# Reading an Interface One Side Chain at a Time: A Minibinder on the Decarboxylase NovR

## The starting design and how it sits

Our target today is the decarboxylase NovR, an enzyme of novobiocin biosynthesis. Everything I show you, structures and verdicts alike, is computed; nothing here has been measured in a laboratory.

Here is the target chain: MKPHQTFEAILSLRADLALALRAAAAQGLSEGVCNHFSVAVPGQEDWFLLNPRGLHWSEVQAADIVMCNAQGEQLAGRHEVEPTAMFIHAAVHRIARKSVVLHTHMPYATALTLTAARALDTTLSQTAMRFHGRLAVDPHYNGLALDMTEGERIAHAMHGADVVFLGNHGVIVCGERVDYAYDDLYYLERACQAQVLAASTGGPLMPVDAALAARVAEQTHGERLQSELFFASLRRTIGSEPS

And here is the 94-residue minibinder we begin with: EIKKAAQSVFSSSLLLELKEILSSDRRSKDQLRSIFSDMRNVVEAMAKEAEESGASKSEVKPYREIIDALDDLIDEDDEDDFVEAVERFIELFE

Modelled complex:
């Protein structure tokens, strides 16, 4: 990748990541100033962009995004980064080789990490079926990720999956592009919500068979235009700098 | 020399965008600092890669001069001096 392409990618990714953070706040996926989204810089194998410490996600703009390397060093940005965020995201980008890493404590996905299954049942709803074959579960809660060792353990527990449910904690959703990963994050919470609500009725649930869920997953991933259209609508409705 | 090195990092459309941002209000100063910090990191990565590939000191020098100019810009706290420094930086590539 040529240097001007790398630089222009950084500008574009700053804008997209900031929009994803503001969208997450608007759509009920954030938790105060906690948690973190990051994206790897194309052409620079150990660089990634990460949200700043201490800003509410609804106020984050492209210039607020911080650039870090895989060693947890801050390369650019006027704001500090949360050390826990650096360790988890640096490990996931380095070990799992994921381009986009979105971590939240969004309510319904987190609620499922508190159950014996620890995760979404991808055979229950049409929305859940898009995740069939893409989930991992890390059942072990080891406290706060205060060093690289816990981040590395989490990254290995993903086993190459796009989504990991973190026992007693929250979720990580990964993707190739910010718009694809954000679309997955949004619909993951919707699928988890449906499962929690269905389970709350107290009756038995009615899954489809695994082969049908796999076919629906394949059909959904053949149609990424919908993810692009969703993110484009967020650009129009949420926008950029405050009006 | 320095112009050719800069053209490998900066597109013509970016230079026009910088001029447009520079003519706007105060929020553009933070945007420009962010842009220049990103530029600095990319140019530094280019210079290091060239050195590791056996480039001579004279081949790397234009990139190091761009880095020095960007560092001076990024470190400038005075608003009027910052605007003047950005204008001079842009002129290097015109």
């Amino acid at each position: 990748m040529k240097p001007h392409q790398t630089f222009e990618a950084i500008l574009s990714l700053r804008a997209d990541l900031a929009l994803a953070l503001r969208a997450a706040a608007a759509q009920g996926l954030s938790e105060g100033v906690c948690n973190h989204f990051s994206v790897a810089v194309p052409g620079q194998e150990d660089w990634f962009l990460l949200n700043p410490r201490g800003l509410h996600w609804s106020e984050v703009q492209a210039a607020d995004i911080v650039m870090c390397n895989a060693q947890g060093e801050q390369l650019a940005g006027r704001h500090e980064v949360e050390p826990t965020a650096m360790f988890i995201h640096a490990a996931v980008h380095r070990i799992a080789r994921k381009s986009v890493v979105l971590h939240t404590h969004m309510p319904y996905a987190t609620a499922l990490t508190l159950t014996a299954a620890r995760a979404l049942d991808t055979t229950l709803s049409q929305t859940a079926m898009r995740f069939h074959g893409r989930l991992a579960v890390d059942p072990h809660y080891n406290g706060l990720a205060l060093d690289m060792t816990e981040g590395e353990r989490i990254a290995h527990a993903m086993h190459g999956a796009d989504v990991v449910f973190l026992g007693n904690h929250g979720v990580i959703v990964c993707g190739e592009r910010v718009d694809y990963a954000y679309d997955d994050l949004y619909y993951l919470e919707r699928a988890c919500q449906a499962q929690v609500l269905a389970a709350s009725t107290g009756g038995p649930l009615m899954p489809v068979d695994a082969a049908l869920a796999a076919r629906v997953a394949e059909q959904t991933h053949g149609e990424r235009l919908q993810s692009e259209l969703f993110f484009a609508s967020l650009r129009r409705t949420i926008g950029s700098e405050p009006s | 020399e320095i112009k050719k090195a800069a053209q490998s990092v900066f597109s013509s459309s970016l230079l026009l965008e910088l001029k447009e941002i520079l003519s706007s209000d105060r929020r553009s100063k933070d945007q420009l600092r962010s842009i220049f910090s990103d530029m600095r990191n990319v140019v530094e990565a280019m210079a290091k890669e060239a050195e590791e590939s056996g480039a001579s000191k004279s081949e790397v020098k234009p990139y190091r001069e761009i880095i020095d100019a960007l560092d001076d810009l990024i470190d400038e706290d005075d608003e009027d001096d910052f605007v003047e420094a950005v204008e001079r930086f842009i002129e290097l590539f015109e």

Look first at the target's side of the contact. Most of it is helical: Pro3, His4, Thr6, Phe7, Glu8, Ile10, Leu11 and Arg14 lie along one stretch, with Ala63 on another helix. Strand residues Trp47 and Met67 add to the surface, as do Gln44, Leu75, Ala76 and Arg78 from loops. It is a largely greasy patch with a few charges in it.

The binder meets this patch mostly with its third helix. Ile35, Asp38, Met39 and Val42 all pack against the target's Phe7. Asp38 also forms a salt bridge with the target's Arg14, and Asn41 hydrogen-bonds to the backbone of the target's Leu75. Further along, Ala45 rests on Trp47 and Met46 on Pro3. At the near end of the helix, Asp30 pairs with the target's Arg78, while the binder's Arg33 sits close to that same arginine with a matching charge. Outside helix 3, Leu14 packs on Phe7, Ser11 hydrogen-bonds to Glu8, and Arg27 forms a salt bridge with Glu241.

Each design from here on changes the parent sequence, meaning the best design so far. When a design is predicted to improve on its parent, it becomes the next parent. Try to guess each result before I give it.

## The middle of helix 3 and the first helix

We start in the middle of helix 3, with Asp38Glu. This design is predicted to bind far worse, and the parent sequence stands. In the parent, Asp38 packs against the target's Phe7 and Ile10 and pairs with Arg14. With glutamate, the modelling no longer settles on a placement we can trust, so there are no new contacts to read. Glutamate keeps the negative charge but is longer, so the likely problem is size: the extra length may not fit here.

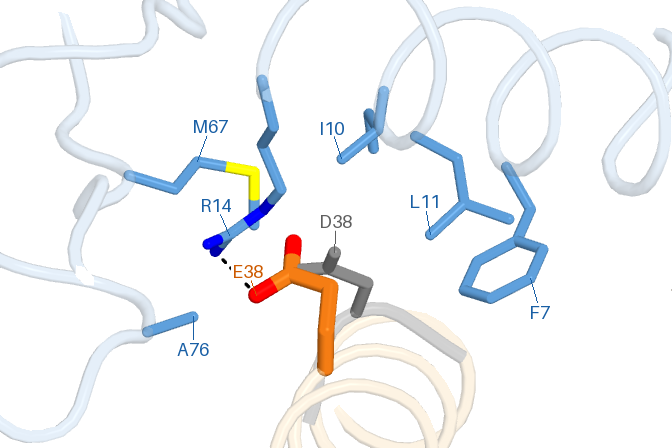
Close-up of Asp38Glu, with the old side chain in gray, the new one in orange and the target's Phe7, Ile10, Leu11, Arg14, Met67 and Ala76 in blue. The close-ups each come from a single predicted structure, whose polar contacts are dashed; the text counts only contacts that most of the models share.

One turn along the same helix comes Asn41Tyr. It is predicted to bind about as well as the parent sequence, which therefore stays. Asn41 packs on the target's Trp47, Met67 and Leu75 and hydrogen-bonds to the backbone of Leu75. Tyrosine keeps that hydrogen bond and the packing on Met67 and Leu75, but exchanges Trp47 for Ala76. Tyrosine is large but can still hydrogen-bond, which probably explains why so little changes overall.

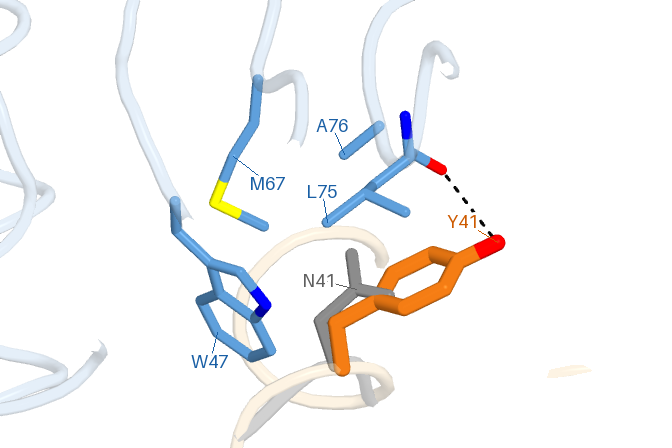
Close-up of Asn41Tyr, with the target's Trp47, Met67, Leu75 and Ala76.

Now to helix 1, and Val9His. The prediction is that this design binds far worse, and it is not carried forward. In the parent, Val9 makes only slight contact with the target's Pro3 and His4. You might expect such a position to be forgiving, yet with histidine no dependable placement emerges at all. Histidine is bulkier and more polar than valine, and either property could be to blame.

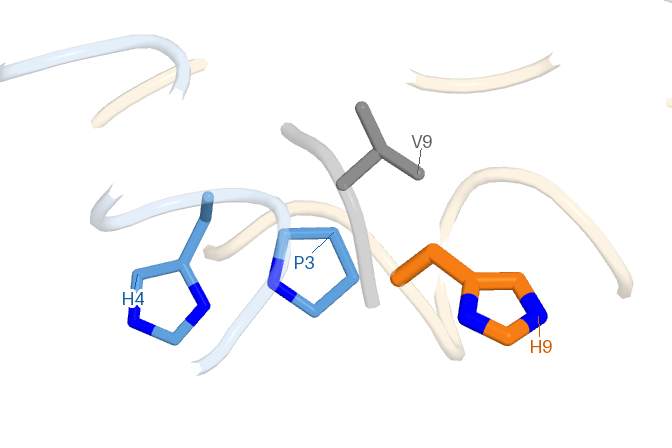
Close-up of Val9His, with the target's Pro3 and His4.

Back on helix 3, the next design carries Val42Leu. It is predicted to bind about equally well, so the parent sequence remains. Val42 packs on the target's Pro3 and Phe7. The larger leucine keeps Phe7, gives up Pro3, and reaches Thr6, Gln44 and Trp47. Elsewhere, Arg27 loses its salt bridge with Glu241, and Asn41 loses its packing on Met67. Gains and losses seem to cancel out.

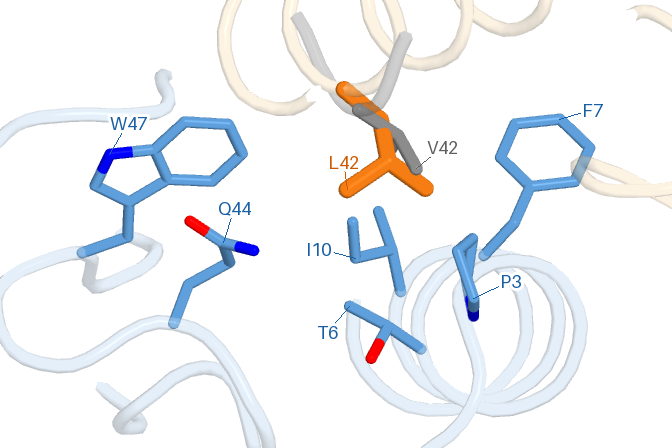
Close-up of Val42Leu, with the target's Pro3, Thr6, Phe7, Ile10, Gln44 and Trp47.

## Around the target's Phe7

Position 10 lies in the loop just after helix 1, and the substitution is Phe10Val. This design is predicted to bind better, and it becomes the new parent sequence. Phe10 only grazes the target's His4, whereas Val10 packs on Phe7. Leu14 also picks up a contact with the target's Leu11, although Arg27 loses its salt bridge with Glu241. A plausible reading is that a smaller nonpolar side chain fits better here, and that the added greasy contact outweighs the lost charge pair.

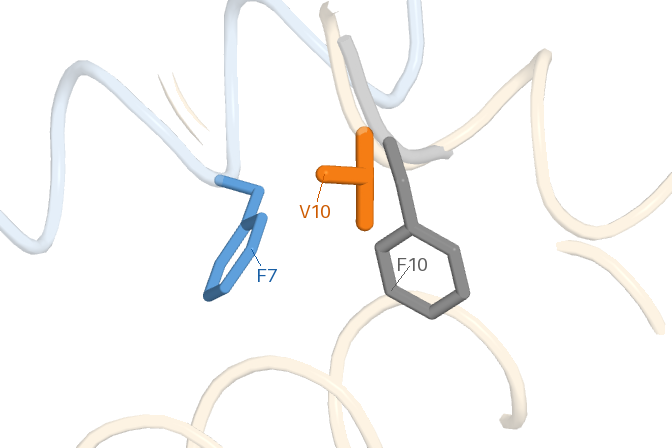
Close-up of Phe10Val, with the target's Phe7.

With Val10 in place, we move to helix 3 and Met39Ile. The result is predicted to bind worse, and the parent sequence is kept. Both methionine and isoleucine pack on the target's Phe7, so the contact at position 39 itself looks unchanged. What disappears is the packing of Leu14 on Leu11. That may be part of the cost, but the contacts do not fully explain it.

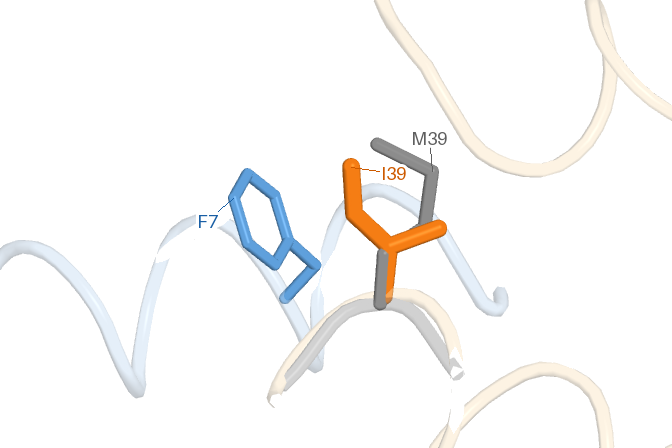
Close-up of Met39Ile, with the target's Phe7.

Position 38 returns, this time with Asp38Asn. Again the prediction is far worse binding, and again the parent stays. Asp38 here packs on the target's Phe7, Ile10 and Arg14 and holds its salt bridge with Arg14. With asparagine, the binder's placement cannot be trusted. Asparagine is almost the same size as aspartate but carries no charge, so losing the charge is the likely cause. Set this beside glutamate, which has the charge but is longer: position 38 appears to need both the negative charge and the short side chain.

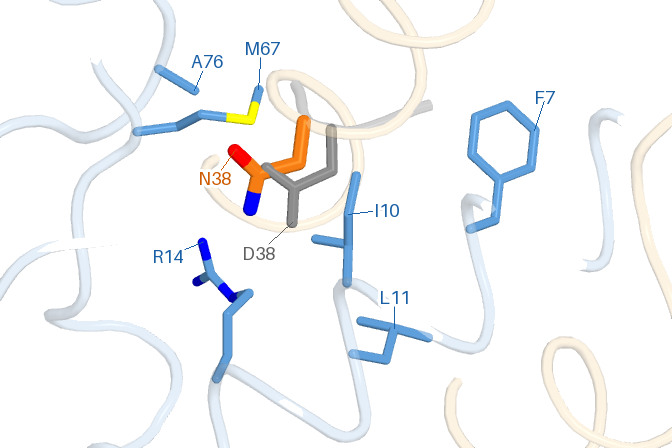
Close-up of Asp38Asn, with the target's Phe7, Ile10, Leu11, Arg14, Met67 and Ala76.

Next to it, position 39 now receives Met39Tyr. This design is predicted to bind far worse and is set aside. Tyrosine still packs on the target's Phe7, but the whole binder shifts in the model, and Ile35 loses its own packing on Phe7. The bulk of the aromatic ring is a reasonable suspect. Notice that keeping a contact at the changed position does not guarantee that its neighbours keep theirs.

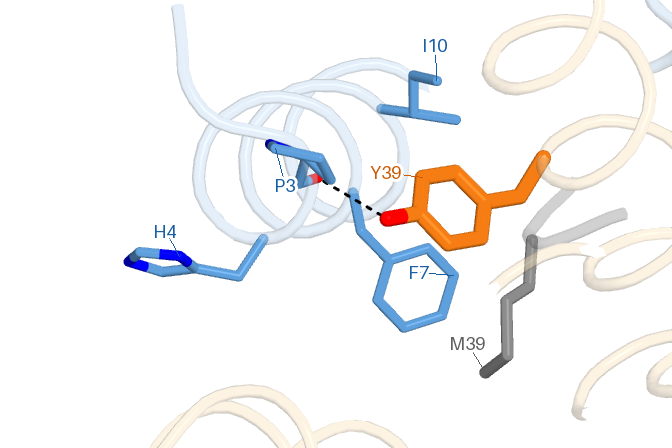
Close-up of Met39Tyr, with the target's Pro3, His4, Phe7 and Ile10.

## The loop after helix 1, and helix 3 near the strands

We return to the loop with Val10Glu. It is predicted to bind far worse, so Val10 stays in the parent sequence. The valine's packing on the target's Phe7 gives way to contact with His4, and the binder moves. Some contacts appear: Gln31 on Ala63, Asp38 on Met67 and Met39 on Leu11. Others are lost: the backbone hydrogen bond between Ser8 and His4, the one from Ser11 to Glu8, and the packing of Ser34 on Ala63. A charged side chain is a poor substitute for a greasy one against Phe7, and the target's own Glu8 nearby may make a negative charge less welcome still.

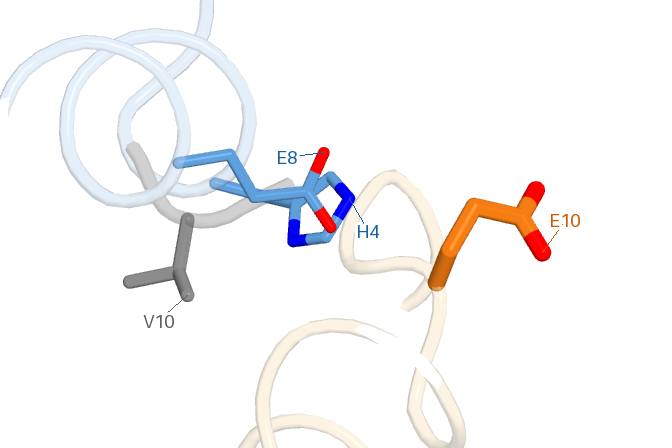
Close-up of Val10Glu, with the old binder laid onto the new pose and the target's His4 and Glu8.

On helix 3, the next design carries Asn41His. It is predicted to bind worse, and the parent sequence is unchanged. Here the contact list is no help: histidine packs on the target's Trp47, Met67 and Leu75 and hydrogen-bonds to the backbone of Leu75, just as asparagine does. The contacts do not explain the drop, and I would rather leave it open than invent a reason.

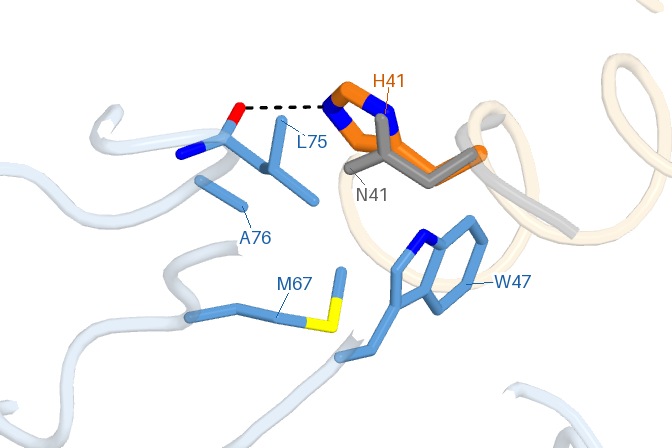
Close-up of Asn41His, with the target's Trp47, Met67, Leu75 and Ala76.

Consider now a residue away from the interface: Ile21Met, on helix 2. This one is predicted to bind about the same, and the parent sequence carries on. Neither isoleucine nor methionine has a lasting contact with the target. Exchanging one nonpolar side chain for another of similar size, out of the target's reach, would be expected to matter little.

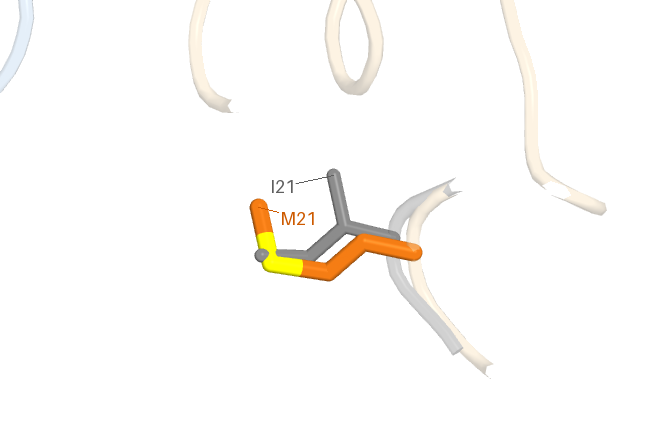
Close-up of Ile21Met, where no target residue is close enough to be drawn.

The loop comes up once more, with Val10His. The prediction is far worse binding, and Val10 is retained. Histidine loses the packing on the target's Phe7 and makes only a faint contact with Glu8. The binder shifts again. Ile35 gains Ala63, Met39 gains Leu11 and Val42 gains Ile10, while Leu14 loses Phe7 and the hydrogen bonds from Ser8 to His4 and from Ser11 to Glu8 both go. Like glutamate, histidine is more polar than valine, and polarity is the simplest explanation that covers both.

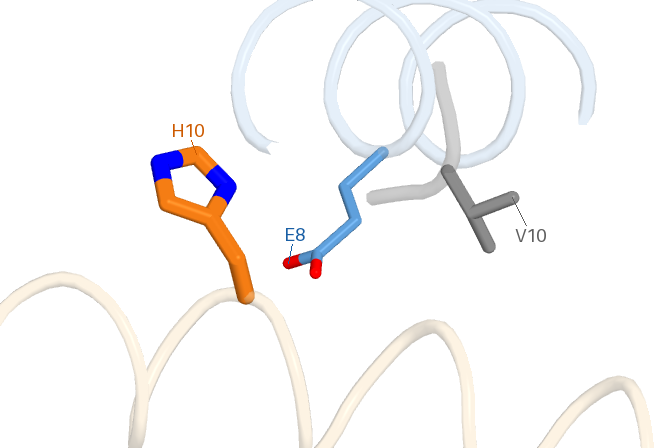
Close-up of Val10His, with the old binder laid onto the new pose and the target's Glu8.

## Helix 2, helix 1 and the near end of helix 3

On helix 2, we look at Leu14Ala. This design is predicted to bind worse, and the parent sequence holds. Leu14 packs on the target's Phe7 and Leu11. Alanine loses both and has only a marginal contact with Glu8. The inference is about size: alanine is too small to fill leucine's place.

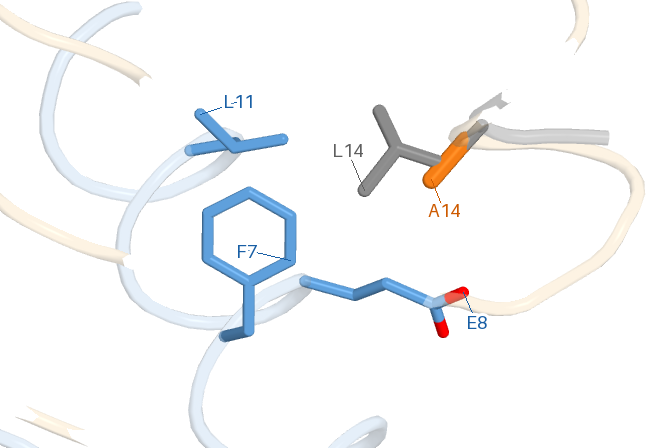
Close-up of Leu14Ala, with the target's Phe7, Glu8 and Leu11.

At position 8 in helix 1, the substitution is Ser8Lys. It is predicted to bind better, and this design becomes the parent sequence. The backbone hydrogen bond between residue 8 and the target's His4 is present before and after, as it can be with either side chain. The lysine side chain itself has no listed contact with the target. The one recorded gain is next door, where Val9 now packs on Phe7. That may contribute, but the improvement is only partly accounted for.

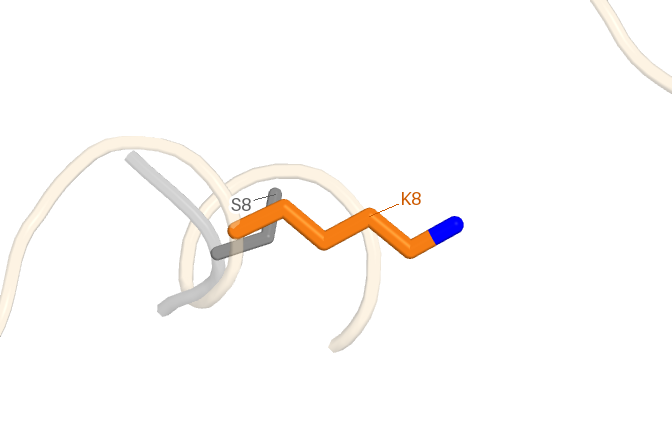
Close-up of Ser8Lys, where no target residue is close enough to be drawn.

That neighbour is the next to change, with Val9Leu. The design is predicted to bind worse, so valine remains. Val9 packs on the target's Phe7; leucine has only weak contact with Pro3, His4 and Phe7, even though Leu14 gains packing on Glu8. Leucine is nonpolar, so polarity cannot be the fault this time. Leucine and the earlier histidine are both larger than valine, which suggests that space is limited at position 9.

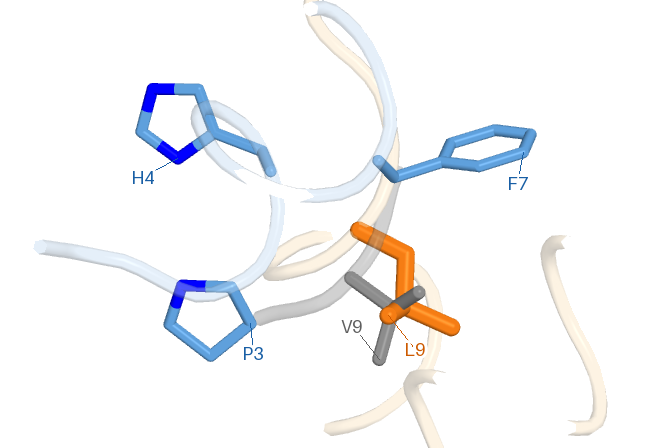
Close-up of Val9Leu, with the target's Pro3, His4 and Phe7.

At the near end of helix 3 comes Asp30Ile. This design is predicted to bind better, and it takes over as the parent sequence. Asp30 both packs on the target's Arg78 and forms a salt bridge with it. Isoleucine gives up the salt bridge and keeps the packing. Arginine has a long nonpolar stretch below its charge, so a greasy neighbour can suit it, but the contacts alone do not show why losing a charge pair should help.

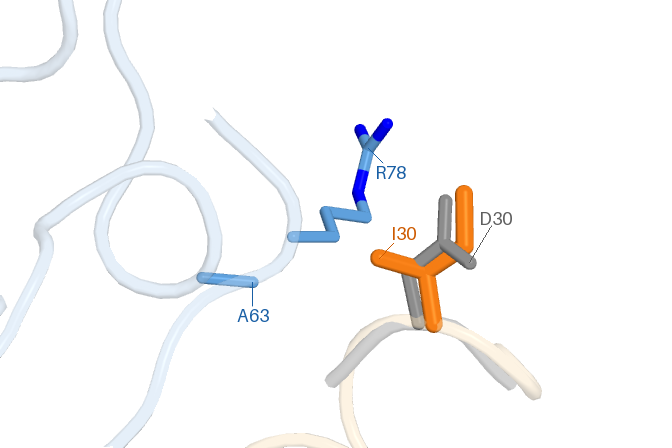
Close-up of Asp30Ile, with the target's Ala63 and Arg78.

Finally we revisit position 39, with Met39Leu. It is predicted to bind about as well as its parent, which is kept. Leucine packs on the target's Phe7 as methionine does, while Val9 exchanges its contact with Phe7 for one with Pro3. Leucine is nonpolar and close to methionine in size, which fits the small effect.

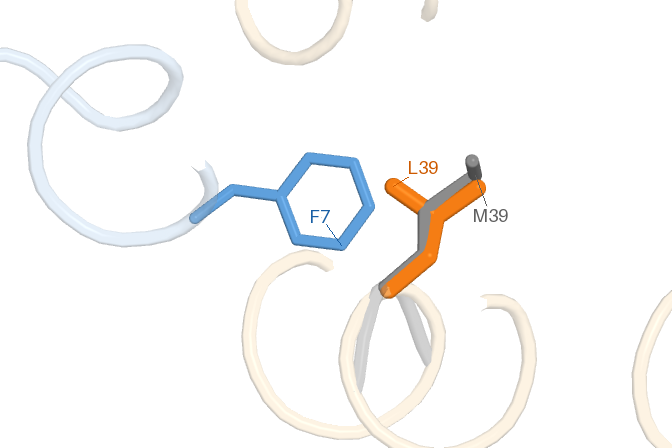
Close-up of Met39Leu, with the target's Phe7.

## The design we end with

The best design, then, is the parent sequence carrying Ser8Lys/Phe10Val/Asp30Ile. It is predicted to bind far better than the starting design, and each of the three substitutions is predicted to help at the step where it enters. The core contacts of helix 3 remain, from Ile35 through Met46. The salt bridges from Asp30 to Arg78 and from Arg27 to Glu241 are gone. Val10 no longer has a listed contact of its own in this final model, so its packing on Phe7 should not be treated as a fixed feature.

Here is its sequence: EIKKAAQKVVSSSLLLELKEILSSDRRSKIQLRSIFSDMRNVVEAMAKEAEESGASKSEVKPYREIIDALDDLIDEDDEDDFVEAVERFIELFE

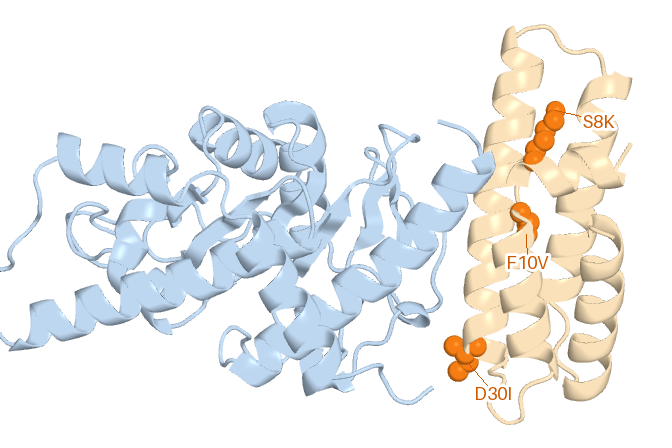
The whole final complex, with the target in pale blue, the binder in pale orange and the side chains that differ from the start as orange spheres.

## What this target wants from a binder

The predictions favor a binder that covers the target's Phe7 with nonpolar side chains from several directions, and that keeps one well-placed negative charge for Arg14.

That charge belongs at position 38, and aspartate is the side chain to keep: both the longer glutamate and the uncharged asparagine are predicted to be far worse. At position 39, methionine and leucine look interchangeable, isoleucine is less favorable, and tyrosine is best avoided. Position 42 accepts valine or leucine. Position 41 is harder to sum up, since asparagine and tyrosine come out level while histidine falls behind without a visible cause.

On the other side of Phe7, position 14 favors leucine over the much smaller alanine. Position 9 favors valine, with larger side chains to be avoided. Position 10 favors valine over phenylalanine, and polar or charged replacements there are predicted to be costly. Lysine at position 8 and isoleucine at position 30 are both favored, but each was compared with only one alternative and neither gain is fully explained, so hold those two lessons more loosely.

There is a broader lesson as well. A salt bridge is not valuable simply because it exists: the one at Arg14 appears essential, while the one at Arg78 can be given up for a greasy contact. And a matching contact list does not promise matching binding, as histidine at position 41 reminds us. Whether any of these designs binds the real protein is a question for experiment.